Binder design against the archaeal ribosomal protein eS24

A phenylalanine on a target loop, next to a second phenylalanine, was the most distinctive residue of this site on the archaeal small ribosomal subunit protein eS24. The binder was a helical miniprotein of 93 residues. All structures were predicted, and each effect came from comparing modelled interfaces rather than from measurement.

Target sequence: MSVEKTEEKKEEKHTEEKKLRYEIVEEKRNEFFDRLEVKFIIHHELQPTPTREEVRKYFEALYNKPEGTVYVVKILSETGKGASHGLVHIYNSKDSADKYEAKHIILRNFPELKEGEQTG

Starting binder: GLEDIVEDFFDKNEKLFKKVAKAVKKKKGDVKKVREAAAALIAEQEDFADWVEEEEDEDEEDEEDGEKIEAAKKKARDQEKKLEEYFKKALAQ

A model of the two together, with the target as the first chain:
């Protein structure tokens, strides 16, 4: 009985040990493009830079947004620092994202779409 | 292909540029918000130029693509310059 409780605690501790720390640097509302523009820093010492998908999922959860409304514009690693800084666009709706987000940013976030395009 | 992505970028930029320019022309928009929108468009053109350069590295096997990339870079820089001139003039009132 008590052994099972101990193992559940061990599993939760293992999950928590993988946390990346995000810091929101600046948040600007762009009314013309119907989006929030968020500058952030990821602290990931001794860990690889997170993928764009991982970053999107983080911001989707933090801002309570559905898939298709969050796009990572850039992630730039600081040489030798174990930190990266970046910019994300968070749209009010999927329709706004489809309307305003540049195709090259979409392809950065969803590279599988490149394979589906032959001449563009 | 690269040509379609470039055309999409300029089509979207033209629409967004017109939207911001209309706000400037009305002189009833929030000057700070107009300036921030203009800055965002400029930053997107710079990021697009960087992205085009990255695609050049992928396309070294095709000389026709190299010419398209150079044309896209030049067009992006020209549009950025044009956008900056428009906003300087409009915001100076």
């Amino acid at each position: 009985m008590s052994v099972e409780k101990t193992e559940e605690k061990k599993e939760e501790k293992h999950t928590e040990e993988k946390k990346l720390r995000y810091e929101i640097v600046e948040e600007k509302r762009n009314e013309f493009f119907d989006r929030l523009e968020v500058k952030f820093i990821i602290h990931h010492e001794l860990q690889p830079t997170p993928t764009r998908e991982e970053v999107r999922k983080y911001f989707e959860a933090l801002y309570n947004k559905p898939e298709g409304t969050v796009y990572v514009v850039k992630i730039l690693s600081e040489t030798g620092k174990g930190a990266s800084h970046g910019l994300v666009h968070i749209y009010n709706s999927k329709d706004s994202a489809d309307k305003y987000e540049a195709k090259h940013i979409i392809l950065r976030n969803f590279p599988e779409l490149k394979e589906g395009e032959q001449t563009g | 292909g690269l040509e379609d992505i470039v055309e999409d970028f300029f089509d979207k930029n033209e629409k967004l540029f017109k939207k911001v320019a209309k706000a400037v022309k009305k002189k009833k928009g929030d000057v700070k918000k107009v300036r921030e929108a203009a800055a965002a468009l400029i930053a997107e053109q710079e990021d697009f130029a960087d992205w085009v350069e990255e695609e050049e590295d992928e396309d070294e096997e095709d000389e026709e693509d190299g010419e398209k990339i150079e044309a896209a870079k030049k067009k992006a820089r020209d549009q950025e310059k044009k956008l900056e001139e428009y906003f300087k003039k409009a915001l100076a009132q």

The binder's first two helices initially covered two patches. At the target's F32 and F33 loop sat binder residues L16, K19, V20, A23, V34, A37 and L41. Around the target's helical H104 sat binder residues I5, F9, D47, F48 and W51. Each round was compared with the parent, meaning the best design up to that point. Changes always refer to binder residues.

Round 1. With E36D+E55R, the modelled interface deteriorated sharply. Binder E36 had only grazed target K28 and R29, and E55 had no steady contact. The variant could not be placed on the target with confidence, and such sparse original contacts did not explain why.

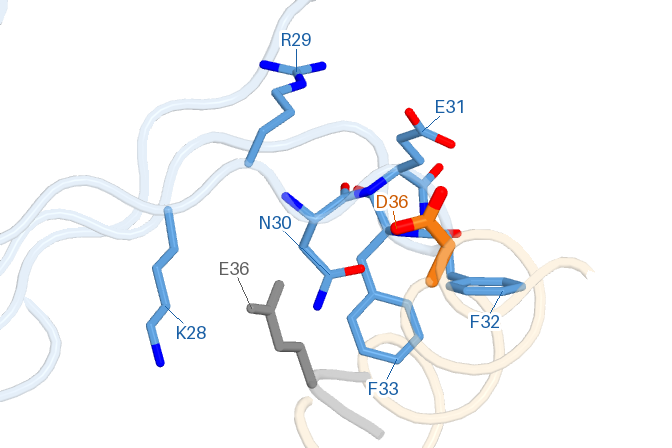
E36D overlaid on the parent's pose near target K28 and R29, with the old side chain gray, the new one orange and target residues blue. The close-ups each come from a single predicted structure, whose polar contacts are dashed; a bond that most other predictions lack is treated as absent in the text.

Round 2. G1T+V34A was predicted to bind much more weakly. Binder G1 had no lasting contact, whereas V34 had rested against target F32. Alanine may have left that ring less covered, but no reliable pose emerged and the two changes were not separated.

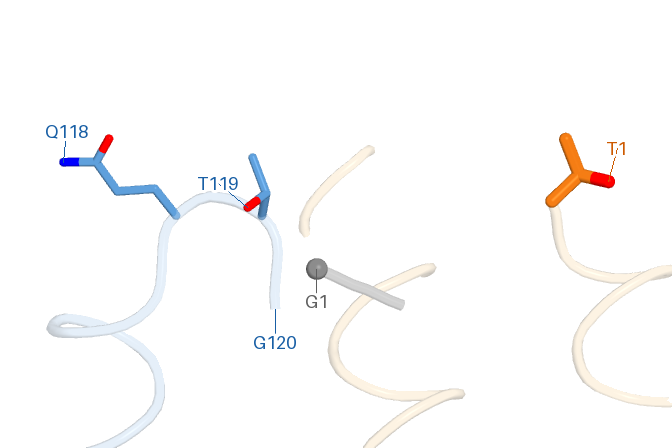
G1T overlaid on the parent's pose, with target Q118, T119 and G120.

Round 3. The predicted effect of K12R+K19R+F48W was negative. In the parent, K12 hydrogen-bonded to the backbone of target E101, K19 engaged target F32 and Y100, and F48 lay against target H104. All three side chains grew and crowding was possible, though the variant's position was too uncertain to show it.

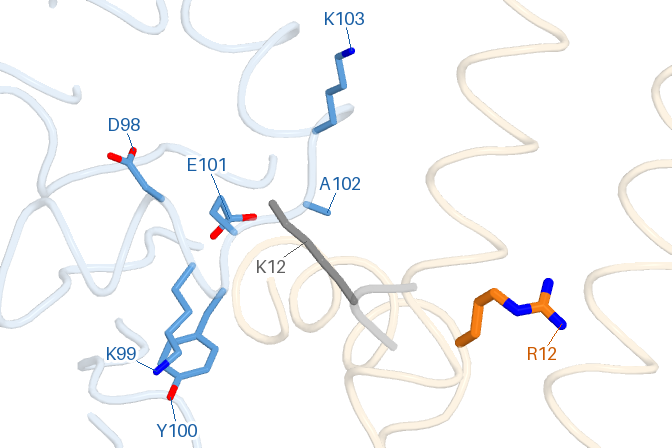
K12R overlaid on the parent's pose, beside target D98 to K103.

Round 4. K33E+A37S+L41E was predicted to diminish binding greatly, and gave no trustworthy pose. Binder K33 had formed a salt bridge with target E31, while A37 and L41 had touched target F32 and F33 respectively. The changes reversed a charge and put polar groups where nonpolar ones had met aromatic rings. Burying a glutamate against F33 would probably be costly.

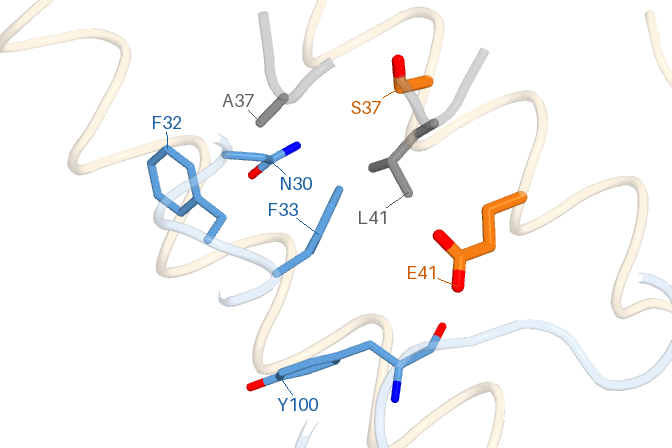
L41E and A37S overlaid on the parent's pose, with target N30, F32, F33 and Y100.

Round 5. For K33L+L41V+D47T, the modelled interface deteriorated. Binder D47 had hydrogen-bonded to target H104 and paired with R108. Threonine could not supply that charge, leucine could not pair with target E31, and valine had less reach toward target F33. Without a dependable pose, these possible causes could not be told apart.

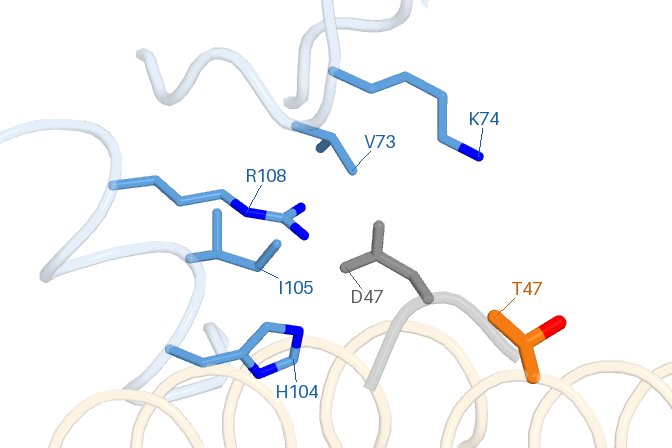
D47T overlaid on the parent's pose, near target H104, I105 and R108.

Round 6. L16V+K19R was predicted to bind much more tightly and became the parent. Binder V16 still packed against target F33 and Y100. R19 kept the lysine's contact with the F32 ring and its hydrogen bonds to the F32 backbone and Y100, and added one to the target's E31 backbone. Arginine's broad guanidinium group can donate to several acceptors at once, which plausibly suited this loop.

Elsewhere, binder F9 reached target A102 and E36 paired with target K28, although binder E44 came close to the like charge of target E101. Neither change was tested alone. Since K19R had also appeared in round 3, that loss probably involved its companions or the particular combination.

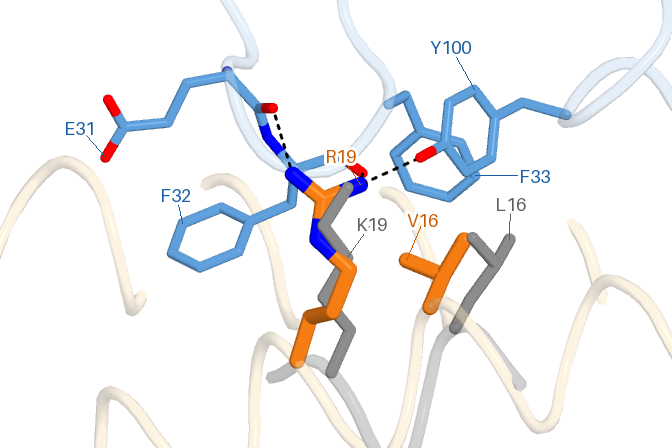
K19R and L16V with target E31, F32, F33 and Y100.

Round 7. The predicted effect of E55Q+E85G was positive, and both changes were carried forward. Neither position, on helices 2 and 3 respectively, held a steady target contact before or after. Removing two negative charges from an acidic binder may have helped indirectly, but the contacts offered no explanation.

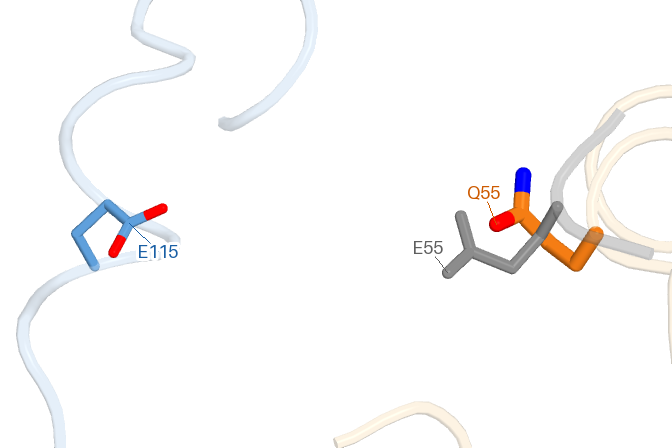
E55Q with target E115.

Round 8. With E36I+A40S+V52L, the modelled interface improved, making this the new parent. Binder I36 gave up the salt bridge to target K28 but packed against both K28 and N30. Position 40 went from brushing target N30 and E37 to hydrogen-bonding with both. A small hydroxyl seemed well suited to that polar spot, and isoleucine to the hydrocarbon part of the lysine nearby.

Binder L52 had no steady contact, like the valine before it. Binder I5 regained target L107 and K33 regained target E31, while F9 lost target A102. The gain could be credited only to the three changes together.

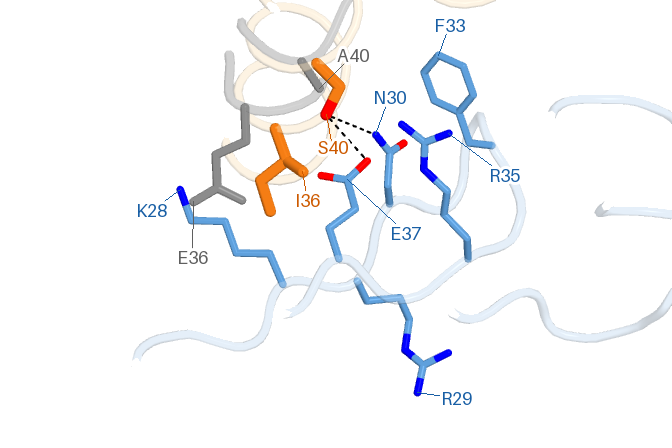
E36I and A40S with target K28, N30 and E37 among the surrounding residues.

Round 9. W51F+K82I was predicted to diminish binding. Binder F51 still lay against target H104, as the tryptophan had, and position 82 stayed out of steady contact. The smaller ring may have covered the histidine less well, although no contact was lost outright.

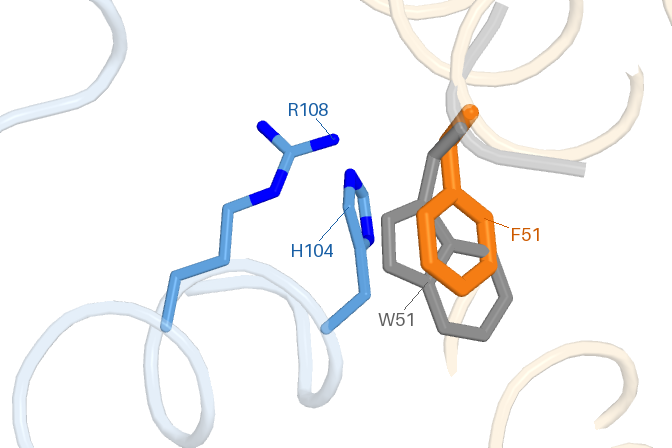
W51F with target H104 and R108.

Round 10. F9W+G29A+E63Q was predicted to bind more weakly. Binder W9 kept target H104 and added A102, but neighbouring D8 lost its hydrogen bond to the target's K103 backbone, and binder E44 approached the like charge of target E37. Positions 29 and 63 had no steady contacts. The larger ring may have nudged helix 1 out of place.

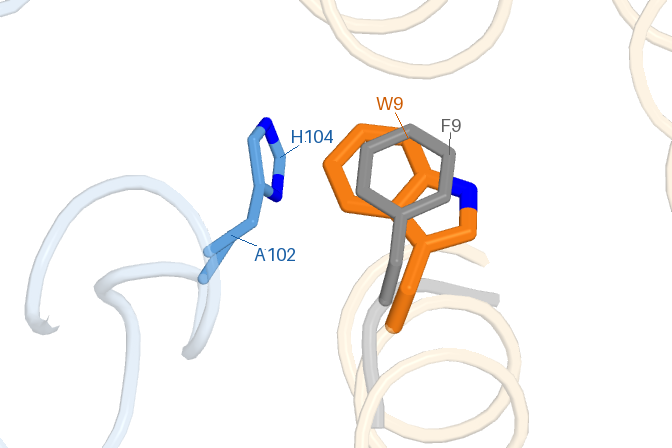
F9W with target A102 and H104.

Round 11. K33S+K89E left the modelled interface essentially unchanged, and the parent was kept. Binder S33 lost the salt bridge to target E31 and only skimmed E31 and F32. Position 89 made no steady contact, and binder K12 gained packing against target Y100. The salt bridge therefore looked dispensable here, perhaps because water competes well for exposed charges.

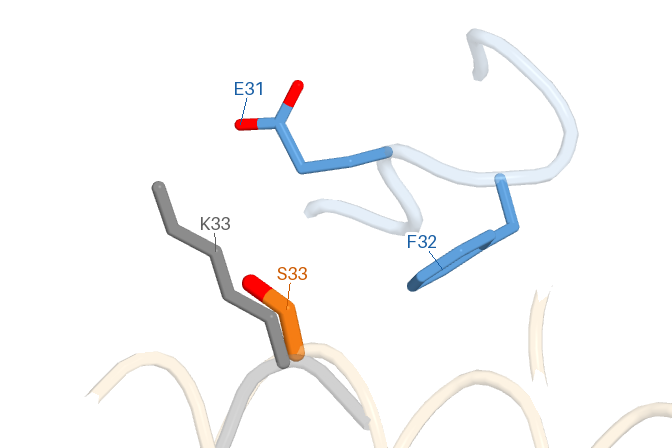
K33S with target E31 and F32.

Round 12. For F9W+W51F, the predicted effect was strongly negative. Binder F51 retained target H104, but W9 made only glancing contact with A102 and H104. Each change had appeared in a weaker variant before, and together they did worse still. The histidine apparently favored the original arrangement of rings, with phenylalanine at 9 and tryptophan at 51.

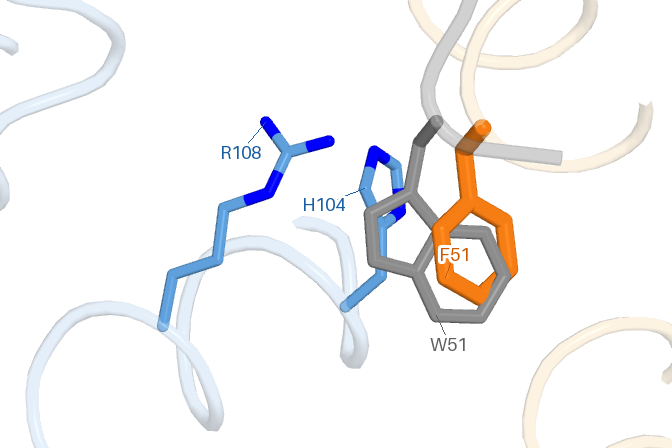
W51F with target H104 and R108.

Round 13. G29A+E63Q+D65E had no appreciable predicted effect and was not adopted. None of these loop and helix 3 positions touched the target steadily, before or after. Because two of the changes were shared with round 10, F9W became the likeliest cause of that earlier loss.

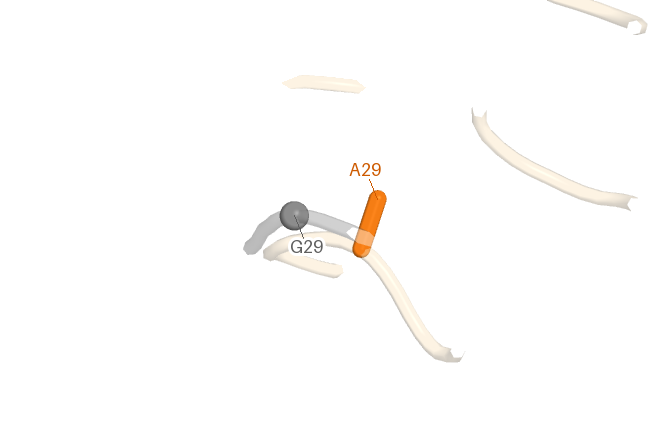
G29A, with no target residue close enough to be drawn.

Round 14. With I36S+E44D, the modelled interface deteriorated. Binder S36 hydrogen-bonded to target K28 in place of packing against K28 and N30. D44 kept the salt bridge to target R35 and avoided E101, but no longer reached F33. Binder K12 and V16 gained contacts with target Y100 and F32 respectively, while K33 stopped packing against target E31. The lost packing seemed to outweigh the new contacts.

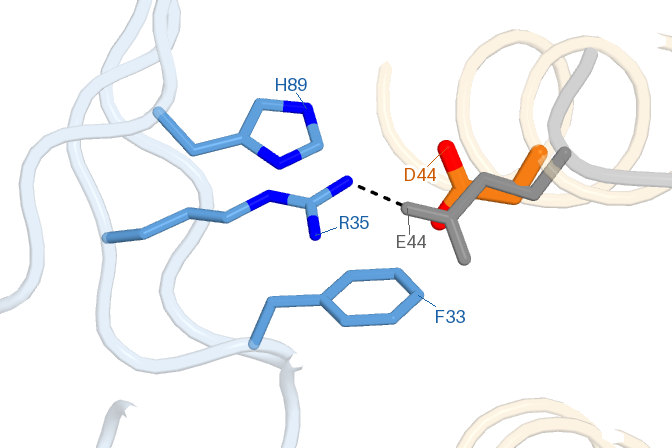
E44D with target F33, R35 and H89.

Round 15. D4E+K33Q+E44W was predicted to diminish binding. Binder W44 packed against target F33, Y100 and A102 but gave up the salt bridge to R35. Q33 exchanged its salt bridge for hydrogen bonds to the backbone of target R29 and E31. Position 4, which had grazed target K103, now sat near the like charge of target E117. Given round 11, the lost R35 pairing and the new repulsion were the likelier causes.

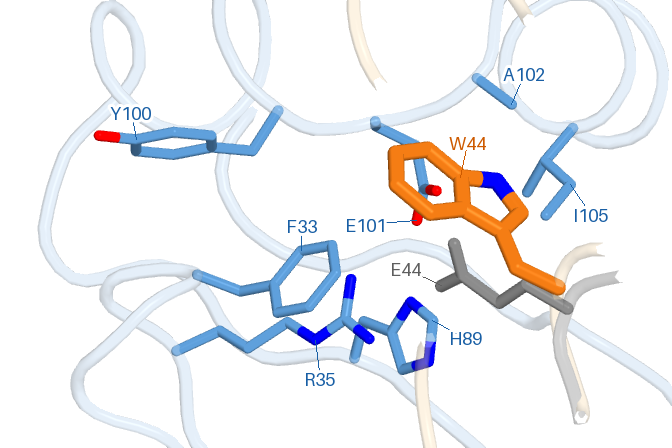
E44W with target F33, R35, Y100 and A102.

Round 16. K33R+E44K+F48I was predicted to bind far more weakly, with no credible pose. Binder R33 preserved the charge that had faced target E31. K44, however, put a positive charge where glutamate had paired with target R35, and I48 removed an aromatic partner of target H104. Either could have disrupted the fit.

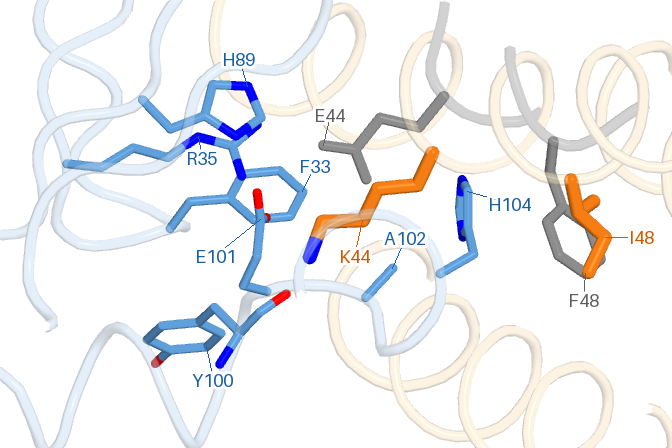
E44K and F48I overlaid on the parent's pose, with target F33, R35 and H104.

Round 17. The modelled interface deteriorated severely with F9I+S40R+L41V, and the binder's placement became uncertain. Binder F9 had packed against target H104, S40 had bonded to target N30 and E37, and L41 had covered target F33. Arginine was probably too large for the serine's spot, while the other changes reduced nonpolar coverage in both patches.

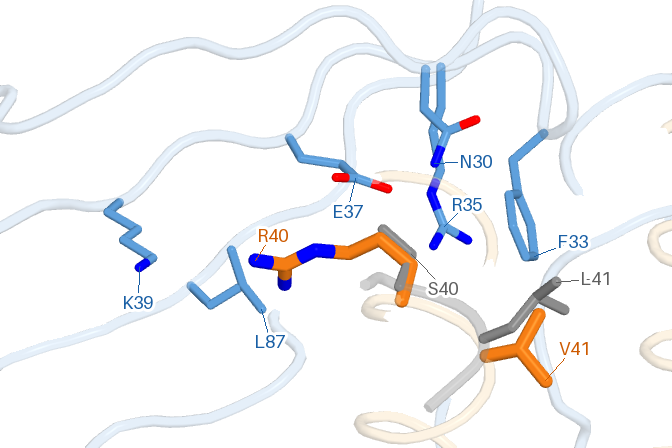
S40R and L41V overlaid on the parent's pose, with target N30, F33, R35 and E37.

Round 18. D8W+F48Y had a strongly negative predicted effect. Binder W8 spread over target E101, A102 and K103 but lost the hydrogen bond to the K103 backbone. Y48 still touched target H104. Binder F9 and K12 gained target A102 and Y100, whereas I5, A23 and E44 lost target H104, F32 and F33 respectively. Losses across both patches suggested that the added bulk had shifted the whole binder.

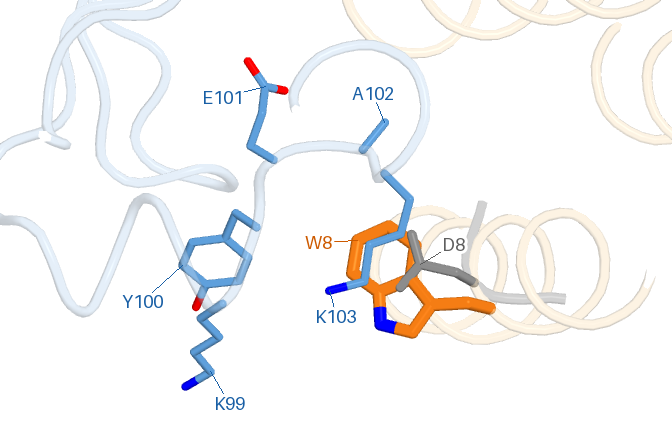
D8W with target E101, A102 and K103.

The best design came from round 8 and carried L16V+K19R+E36I+A40S+V52L+E55Q+E85G. It had a confidently modelled interface and was predicted to bind much more tightly than the start.

Final binder: GLEDIVEDFFDKNEKVFKRVAKAVKKKKGDVKKVRIAAASLIAEQEDFADWLEEQEDEDEEDEEDGEKIEAAKKKARDQEKKLEGYFKKALAQ

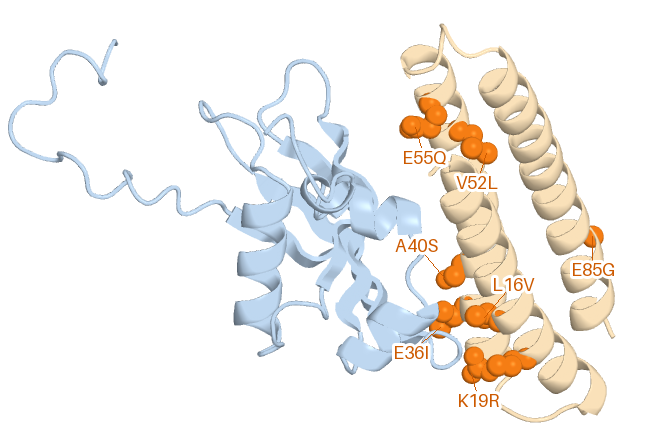
The final complex, with the target pale blue, the binder pale orange and the side chains that differ from the start as orange spheres.

What the target wanted from a binder

Most preferences were inferred from changes made in groups. Around target F32 and F33, the predictions favored small and medium nonpolar side chains: binder V16, V20, A23, A37 and L41. Binder R19 added hydrogen bonds to the loop backbone and target Y100. Nearby, they favored a branched nonpolar residue at 36 against target K28 and N30, a small hydroxyl at 40 for target N30 and E37, and a glutamate at 44 long enough to touch target F33 while pairing with R35.

Around target H104, the predictions favored keeping binder I5, F9, F48 and W51. Binder D47 bridged target H104 and R108, while D8 and K12 bonded to the neighbouring target backbone. Binder position 33 tolerated losing its charge.

The changes to avoid, on these predictions, were resizing the aromatic rings around target H104, adding bulk at binder positions 8 or 40, shortening or charging L41, and replacing E44. Extra packing did not reliably help when it came at the cost of an existing hydrogen bond or salt bridge.